The target is a DUF2624 family protein from unclassified Allobacillus.

Target sequence: MNVNYFHQYRVVRMCQHCWSYICIKGTDYRKVDYMIKQLVRMKLAQTSPKEIVQYSQRYNIPLSMSQSEQLLDFIHTKKIDPFSEKDRSLTFSYIEKNIGRQEAINAKKLLEKLAKEYNLEHLL

Starting nanobody, numbered sequentially along the chain: EVQLAESGGGLVEPGGSLRLSCAASGRISSFLFMGWGRQAPGKQRELVATIFNDGSTVYVDSVKGRFTISRDNAKNTVYLQMNSLKPEDTAVYYCNALGPRSSSSNPVSWGQGTQVTVSS

Computed backbone of the complex, before any changes:
């Protein structure tokens, strides 16, 4: 019984045999979502202020080295979870207060753009 | 849709080395990440190593210091250099990737897998 139930959620090979939309809907996104969240959290924990400066220039959200250090200190001290709406709101409020309103707006737009680009909006 | 093709698996003695390759159908410089997972008989698939678009890498503890992930953006290929192989590394190794415009129903792409067997 439990194997058949998980079959609807997890077994892509059987979906390839049958080509049913039930198999497509039965894909177990909890494991994939967990994997993606794990990877992003590990990356955020290992990100340096220098990398933040480099990303900010690439995405036209200019941050100084000092601003990047402060932002990462906030993220690490508050143990920000990028997949928590509450924690994201705290982070954007921190950026608005300590860096600037336009930078907070641009950071929010960038997050939404990247999530849409990689089909990850459901994690936010 | 990203297609991934693994190669380089095989049979090796404990302490030996193998290098896995994963060729991608898209420009890997635009991917959020590429990496490797593995599935041993009777176990769930686990993460092994991942390289992100900025070139940074993460590894699970069991392979740290023994495995190295790298990429060649010009060849759209990611490599896993596996040194000091142990019988516990025996598994099917799967390449994975998250790139732009991944399917909403399956946002991470996986390859078909390549068998690695470490046998004394």
């Amino acid at each position: 019984m439990n194997v058949n139930y998980f079959h609807q959620y997890r077994v892509v090979r059987m979906c390839q045999h049958c080509w049913s939309y039930i198999c497509i809907k039965g894909t177990d996104y909890r494991k994939v979502d967990y994997m993606i969240k794990q990877l992003v959290r590990m990356k955020l924990a290992q990100t340096s202020p220098k990398e933040i400066v480099q990303y900010s220039q690439r995405y036209n959200i200019p941050l100084s080295m000092s601003q990047s250090e402060q932002l990462l200190d906030f993220i690490h001290t508050k143990k920000i979870d990028p997949f928590s709406e509450k924690d994201r709101s705290l982070t954007f409020s921190y950026i608005e207060k300590n860096i600037g309103r336009q930078e907070a707006i641009n950071a929010k737009k960038l997050l939404e753009k990247l999530a849409k680009e990689y089909n990850l909006e459901h994690l936010l | 849709e990203v297609q991934l093709a693994e190669s380089g698996g095989g049979l090796v003695e404990p302490g030996g080395s193998l290098r896995l390759s994963c060729a991608a159908s898209g420009r890997i410089s635009s991917f959020l990440f590429m990496g490797w997972g593995r599935q041993a008989p009777g176990k769930q698939r686990e993460l092994v190593a991942t390289i992100f678009n900025d070139g940074s890498t993460v590894y699970v503890d069991s392979v740290k210091g023994r495995f190295t992930i790298s990429r060649d953006n010009a060849k759209n290929t990611v490599y896993l250099q596996m040194n000091s192989l142990k019988p516990e590394d025996t598994a099917v190794y799967y390449c994975n990737a998250l790139g732009p415009r991944s399917s909403s129903s399956n946002p991470v792409s996986w390859g078909q897998g390549t068998q690695v067997t470490v046998s004394s």

Every structure, outcome and effect on binding described here is predicted by computation, not measured.

## Trial 1: Phe52 and Arg101

The binder takes two swaps, Phe52 to Gln and Arg101 to Ser. Phe52, in CDR2, rests against the target's Leu39 and Lys43, while Arg101, in CDR3, shares a backbone-to-backbone hydrogen bond with the target's Glu117.

The variant is far inferior by the score, and the starting design remains the running best. No reliable binding position emerges. Serine could still make a backbone bond, so the likelier cause is a polar amide replacing the ring that covered a hydrophobic patch.

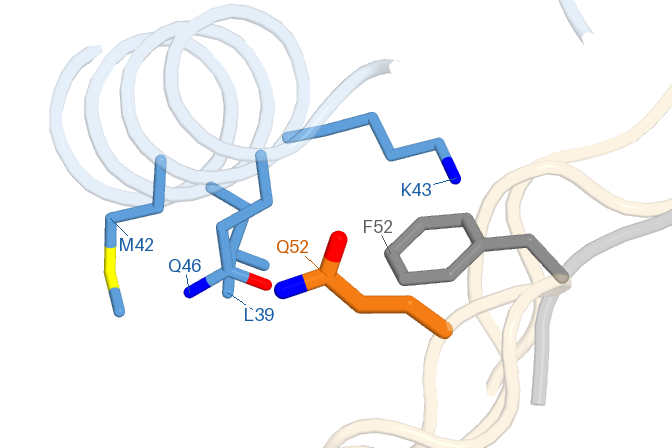
Phe52 to Gln, with the old side chain in gray, the new one in orange, and target residues Leu39, Met42, Lys43 and Gln46 in blue. Dashes in these pictures mark polar contacts in a single prediction; the text follows the consensus of the predictions, so the two can differ.

## Trial 2: Phe31 and Phe52

Binder Phe31, in CDR1, grazes the target's Tyr118, and Phe52 covers target Leu39 and Lys43. The swaps are Phe31 to Arg and Phe52 to His.

By the score, the result is far inferior, and its placement is uncertain. Histidine keeps a ring but is smaller and more polar, which may suit leucine poorly. The new charge at position 31 could also contribute.

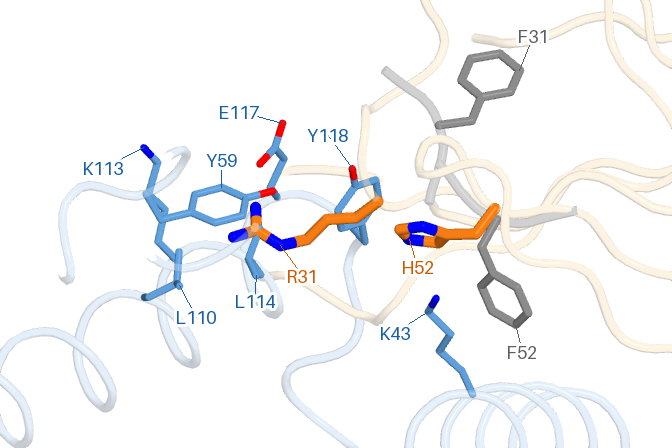
Phe52 to His and Phe31 to Arg, overlaid on the earlier pose, with target residues including Lys43 and Tyr118.

## Trial 3: Leu32 and Ser56

Leu32 to Glu alters a CDR1 residue lying against the target's Tyr118. Ser56 to Tyr alters a CDR2 residue that hydrogen-bonds to the target's Lys43.

This pair is far inferior by the score and yields no dependable complex. Glutamate may be costly to bury against an aromatic ring, and tyrosine may be too long to put its hydroxyl where serine's was.

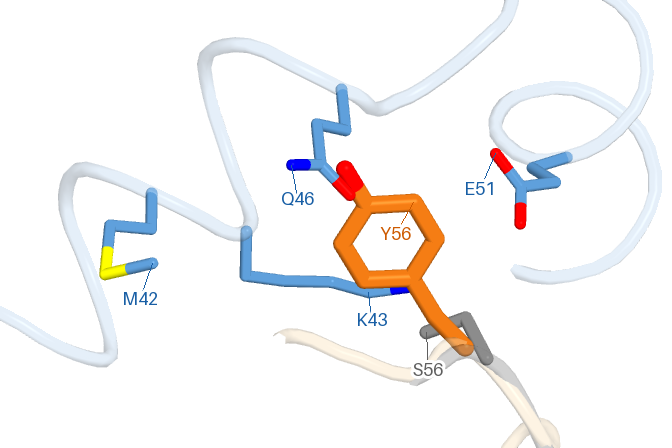
Ser56 to Tyr, overlaid on the earlier pose, near target Met42, Lys43, Gln46 and Glu51.

## Trial 4: Phe52 and Ser102

The binder's Phe52 goes to Asp, and Ser102 goes to Pro. The phenylalanine meets target Leu39 and Lys43, whereas the CDR3 serine has no lasting partner on the target.

The variant is inferior by the score, and its docking is unresolved. Aspartate might seem a match for lysine, but the ring probably uses the lysine's hydrocarbon stem, along with the leucine. Proline may also distort CDR3.

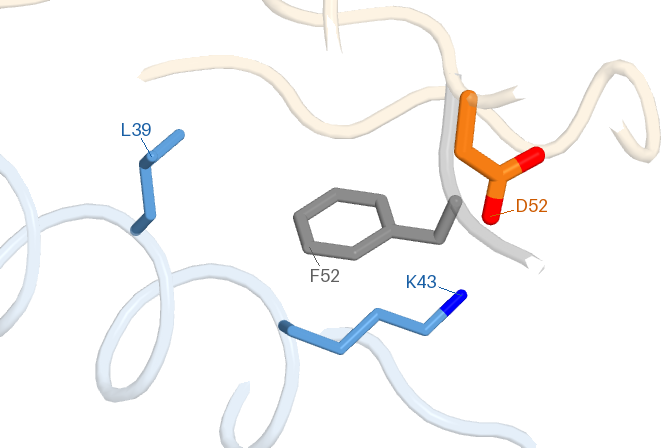
Phe52 to Asp beside target Leu39 and Lys43.

## Trial 5: Phe52 and Ser105

Phe52 to Gly removes the side chain facing target Leu39 and Lys43. It comes with Ser105 to Pro in CDR3, where the serine leans on the target's Tyr29 and forms a backbone hydrogen bond with it.

By the score this design is inferior, and it cannot be placed with confidence. Glycine probably leaves a gap, while proline restricts the loop and has no backbone NH to donate.

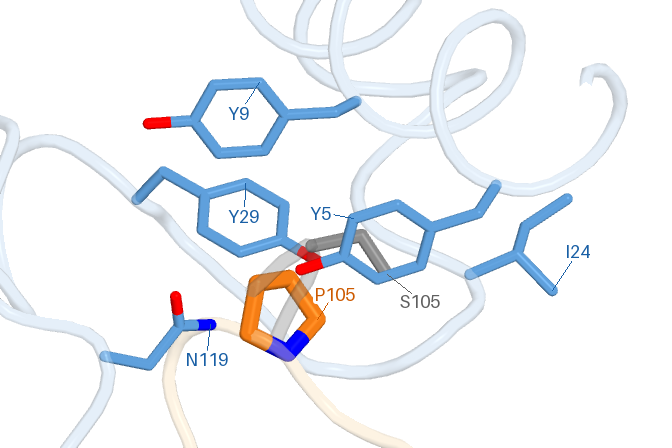
Ser105 to Pro, with target residues including Ile24 and Tyr29.

## Trial 6: Phe33 and Pro100

Binder Phe33, in CDR1, sits against the target's Met35 and Leu39, and Pro100, in CDR3, against its Glu117 and Tyr118. The swaps are Phe33 to Leu and Pro100 to Ala.

The variant is about level by the score and is not kept. The binder settles differently, with Leu33 reaching only Leu39 and Ala100 making no consistent contact. A smaller hydrophobic residue apparently suffices at position 33.

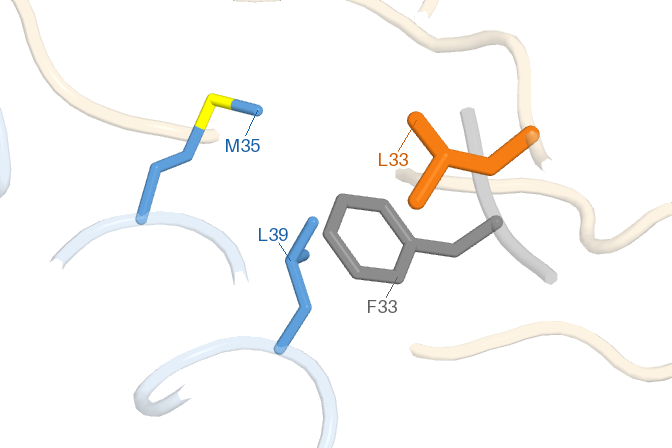
Phe33 to Leu beside target Met35 and Leu39.

## Trial 7: Thr50 and Asp54

Both swaps fall in CDR2: Thr50 to Ile and Asp54 to Trp. Thr50 touches the target's Leu39. Asp54 forms a salt bridge with target Lys43 and both hydrogen-bonds to and rests against Tyr55, though it lies near the like-charged Glu51.

The pair is inferior by the score, with no trustworthy arrangement. Tryptophan removes the like charge, but it cannot form the salt bridge, which may matter more. Isoleucine could also crowd its site.

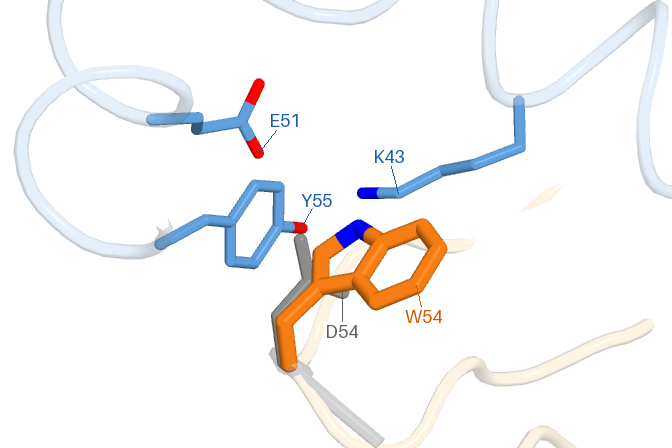
Asp54 to Trp, overlaid on the earlier pose, near target Lys43, Glu51 and Tyr55.

## Trial 8: Arg101 and Ser102

Arg101 to Val and Ser102 to Thr place two branched side chains in CDR3. The arginine's backbone bonds to the target's Glu117, and the serine has no regular contact.

By the score, little changes, and the starting design stays. In an altered pose, Val101 lies against target Tyr118 and Asn119, while Thr102 remains free. These contacts may offset the lost bond. Arginine appears dispensable here, which strengthens the suspicion of Gln52 in trial 1.

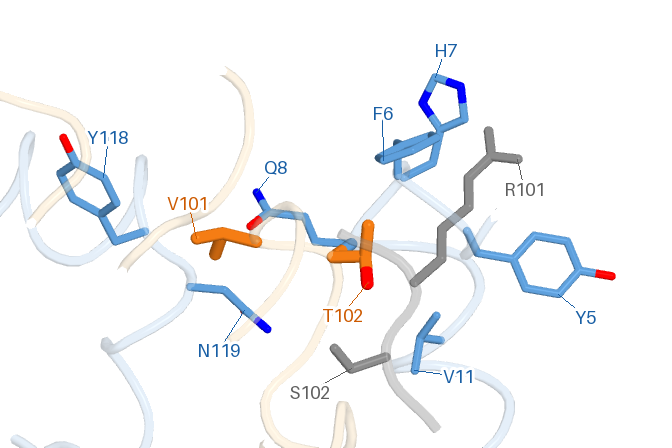
Arg101 to Val and Ser102 to Thr, with the old binder overlaid on the new pose, and target residues including Tyr118 and Asn119.

## Trial 9: Phe52 and Leu98

The swaps are Phe52 to Ile, facing target Leu39 and Lys43, and Leu98 to Asn. The leucine, in CDR3, nestles against the target's Tyr118 and Leu120.

The outcome is inferior by the score, and the binding position is doubtful. Isoleucine is hydrophobic but lacks the ring's flat face, and asparagine brings polarity to an oily contact. Either could explain the decline.

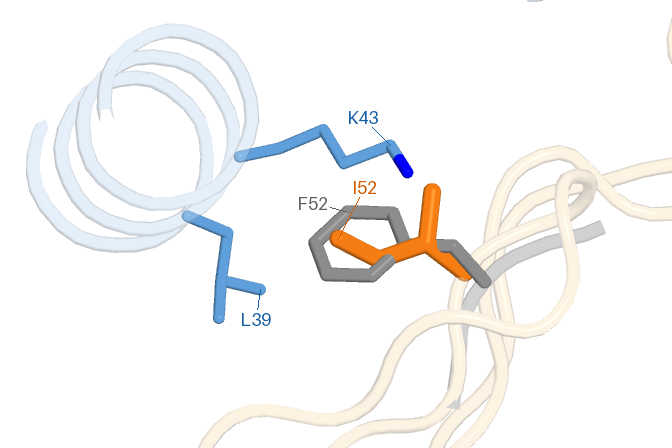
Phe52 to Ile, overlaid on the earlier pose, beside target Leu39 and Lys43.

## Trial 10: Ser105 and Asn106

Binder Ser105 and Asn106 each make a backbone hydrogen bond to the target's Tyr29, which the serine also lies against. Ser105 goes to Lys and Asn106 to Asp.

The variant is roughly equal by the score and is set aside. Lys105 only brushes Tyr29, and Asp106 only brushes target Val32. Both hydrogen bonds disappear, suggesting that they contribute little.

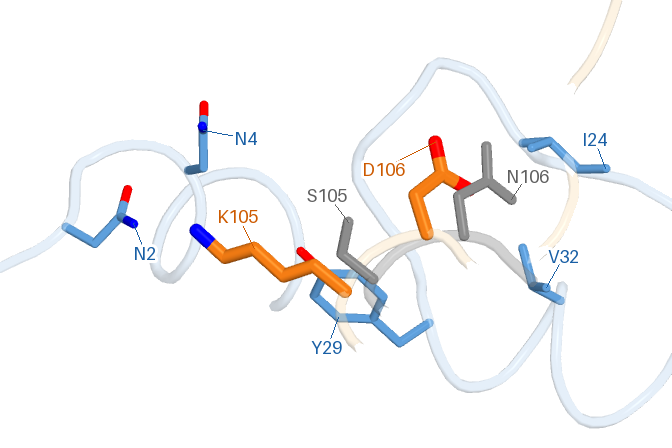
Ser105 to Lys and Asn106 to Asp, with target residues including Tyr29 and Val32.

## Trial 11: Gly99 and Asn106

Two CDR3 residues change, Gly99 to Asp and Asn106 to Pro. The glycine lightly touches the target's Tyr118, and the asparagine has its backbone bond to the target's Tyr29.

This design is superior by the score and becomes the running best, with both swaps carried forward. Asp99 finds no stable partner, while Pro106 rests against target Thr27. Losing a flexible glycine and gaining a proline may steady the loop, though the two effects cannot be separated.

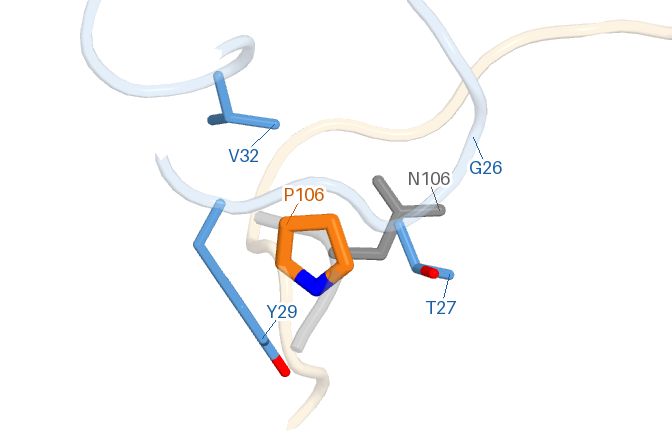
Asn106 to Pro, with the old binder overlaid on the new pose, near target Gly26, Thr27, Tyr29 and Val32.

## Trial 12: Asp54 and Ser56

In the running best, Asp54 pairs with the target's Lys43 and hydrogen-bonds to its Tyr55, and Ser56 also bonds to Lys43. The swaps are Asp54 to Asn and Ser56 to Thr.

The variant is far inferior by the score and has no credible docking. Asparagine keeps the shape but loses the charge, so the salt bridge is again a suspect. Threonine's extra methyl may also disturb the bond to lysine.

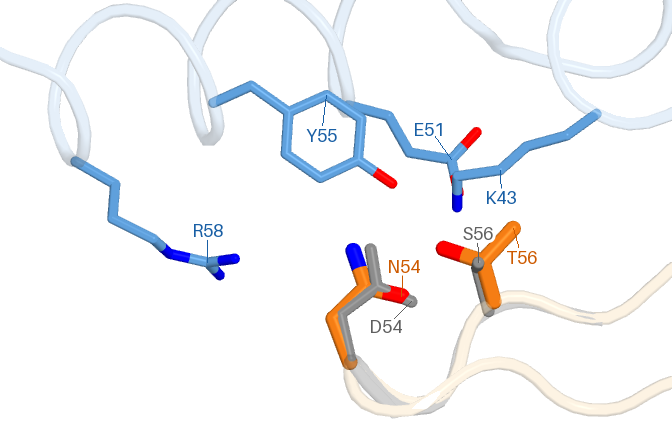
Asp54 to Asn and Ser56 to Thr, overlaid on the earlier pose, near target Lys43, Glu51, Tyr55 and Arg58.

## Trial 13: Thr50 and Phe52

Thr50 to Ile is combined with Phe52 to Leu. Both original binder residues touch the target's Leu39, and the phenylalanine also reaches its Lys43.

By the score, the combination is far inferior, leaving the placement unsettled. Hydrophobicity alone seems insufficient here, and shape probably matters too. Ile50 also featured in trial 7, so it may share the responsibility.

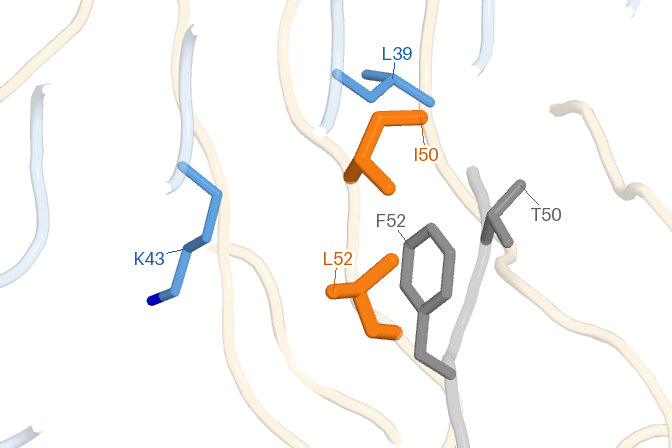
Phe52 to Leu and Thr50 to Ile beside target Leu39 and Lys43.

## Trial 14: Pro100 and Ser105

The swaps are Pro100 to Ile and Ser105 to Thr. In the running best, the proline lies against target Tyr118 and makes a backbone hydrogen bond to Asn119. The serine retains both its contacts with target Tyr29.

The result is comparable by the score and is not adopted. The binder moves, and Ile100 and Thr105 keep touching their respective tyrosines without the hydrogen bonds. Both positions appear tolerant.

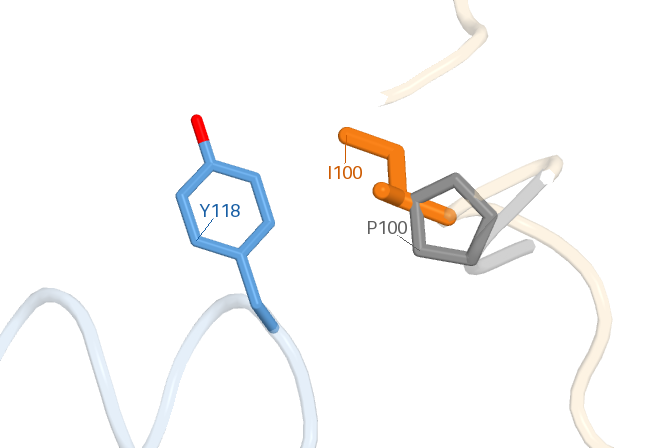
Pro100 to Ile, with the old binder overlaid on the new pose, beside target Tyr118.

## Trial 15: Val58 and Asp99

Binder Val58, in CDR2, now contacts the target's Met42, Lys43 and Gln46, while Asp99 has no persistent partner. Val58 goes to Ile and Asp99 to Pro.

The variant is far superior by the score, and both swaps enter the running best. The binder repositions, with Ile58 against target Leu39, Met42 and Lys43, and Pro99 just reaching Tyr118. Binder Leu98 regains target Leu120, and backbone bonds return from Ser30 to target Tyr118 and from Arg101 to target Glu117. Hydrogen bonds from binder Asn53 to Tyr118 and binder Tyr59 to Gln46 are lost. Isoleucine may fill the hydrophobic patch more fully, and proline may hold CDR3 in a favorable shape.

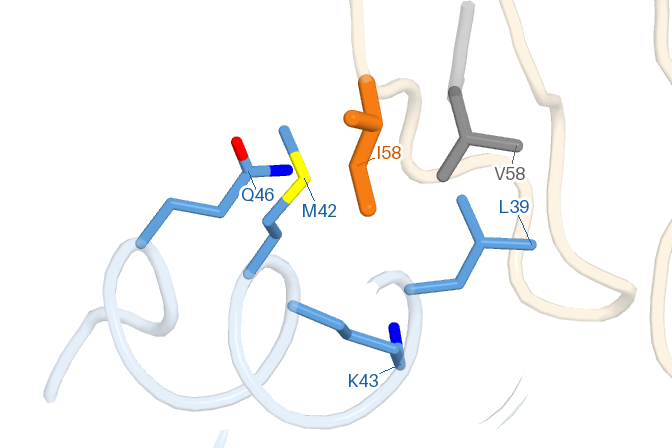
Val58 to Ile near target Leu39, Met42, Lys43 and Gln46.

## Trial 16: Pro99 and Arg101

Pro99 to Tyr changes the residue skimming the target's Tyr118. Arg101 to Lys changes one that bonds through its backbone to target Glu117 and leans on Asn119.

This pair is far inferior by the score. In a displaced pose, Tyr99 still only skims Tyr118, and Lys101 loses the backbone bond and scarcely meets Asn119. Binder Ser102 gains a backbone bond to Asn119, but Phe52 loses target Leu39. Since position 101 tolerated valine earlier, a bulky tyrosine reshaping the loop is the likelier cause.

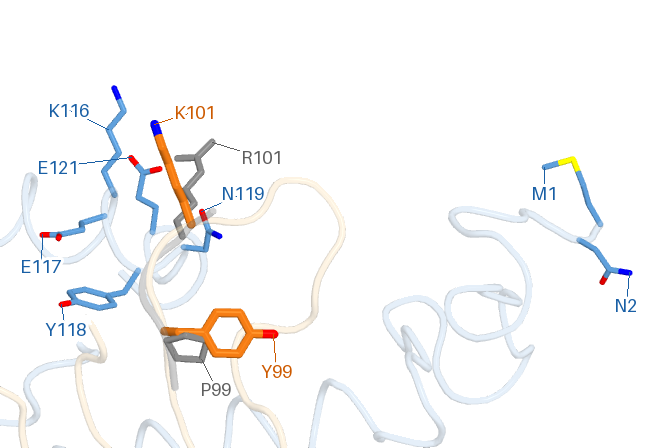
Arg101 to Lys and Pro99 to Tyr, with target residues including Glu117, Tyr118 and Asn119.

## Trial 17: Ile58 and Pro107

Binder Ile58 contacts target Leu39, Met42 and Lys43, and Pro107, in CDR3, sits against target Tyr29. The swaps are Ile58 to Val and Pro107 to Gly.

By the score the variant is essentially unchanged, so the running best stands. With some movement of the binder, Val58 trades Leu39 for Gln46, and Gly107 has no sustained contact. This hints that Pro99 mattered more than Ile58 in trial 15, although the glycine clouds the comparison.

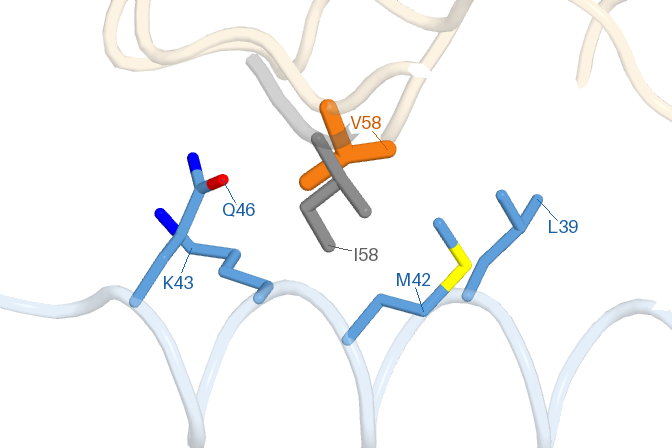
Ile58 to Val near target Leu39, Met42, Lys43 and Gln46.

## What the target wants

The overall best comes from trial 15 and carries Val58 to Ile, Gly99 to Pro and Asn106 to Pro. It is far superior to the start by the score, and its interface is predicted with confidence.

Final sequence: EVQLAESGGGLVEPGGSLRLSCAASGRISSFLFMGWGRQAPGKQRELVATIFNDGSTIYVDSVKGRFTISRDNAKNTVYLQMNSLKPEDTAVYYCNALPPRSSSSPPVSWGQGTQVTVSS

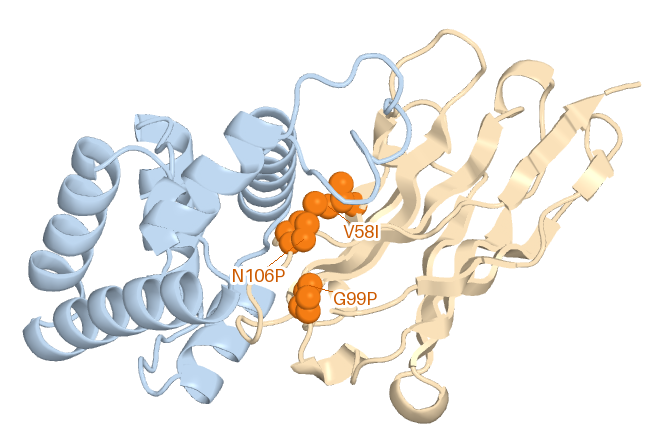
The whole final complex, with the target in pale blue, the binder in pale orange, and side chains that differ from the start as orange spheres.

The predictions favor hydrophobic cover for the target's helical Met35, Leu39 and Met42, supplied by binder Phe33, Thr50, Phe52, Ile58 and framework residues Leu47 and Trp110. Leucine seems acceptable at 33 and valine at 58, but every variant lacking Phe52 is inferior, though each has a second swap. Beside this patch, the target's Lys43 appears to want an acid at binder position 54 and a small hydrogen-bonding residue at 56.

Binder Leu32 and Leu98 offer nonpolar surfaces to target Tyr118 and Leu120, and Val108 does so for Val32, Met35 and Ile36. In CDR3, the predictions favor prolines at 99 and 106, probably for loop shape, with more freedom at 100 and 105. They argue against replacing Phe52, neutralizing Asp54, enlarging Thr50 or Ser56, putting polar groups at 32 or 98, and placing a bulky ring at 99.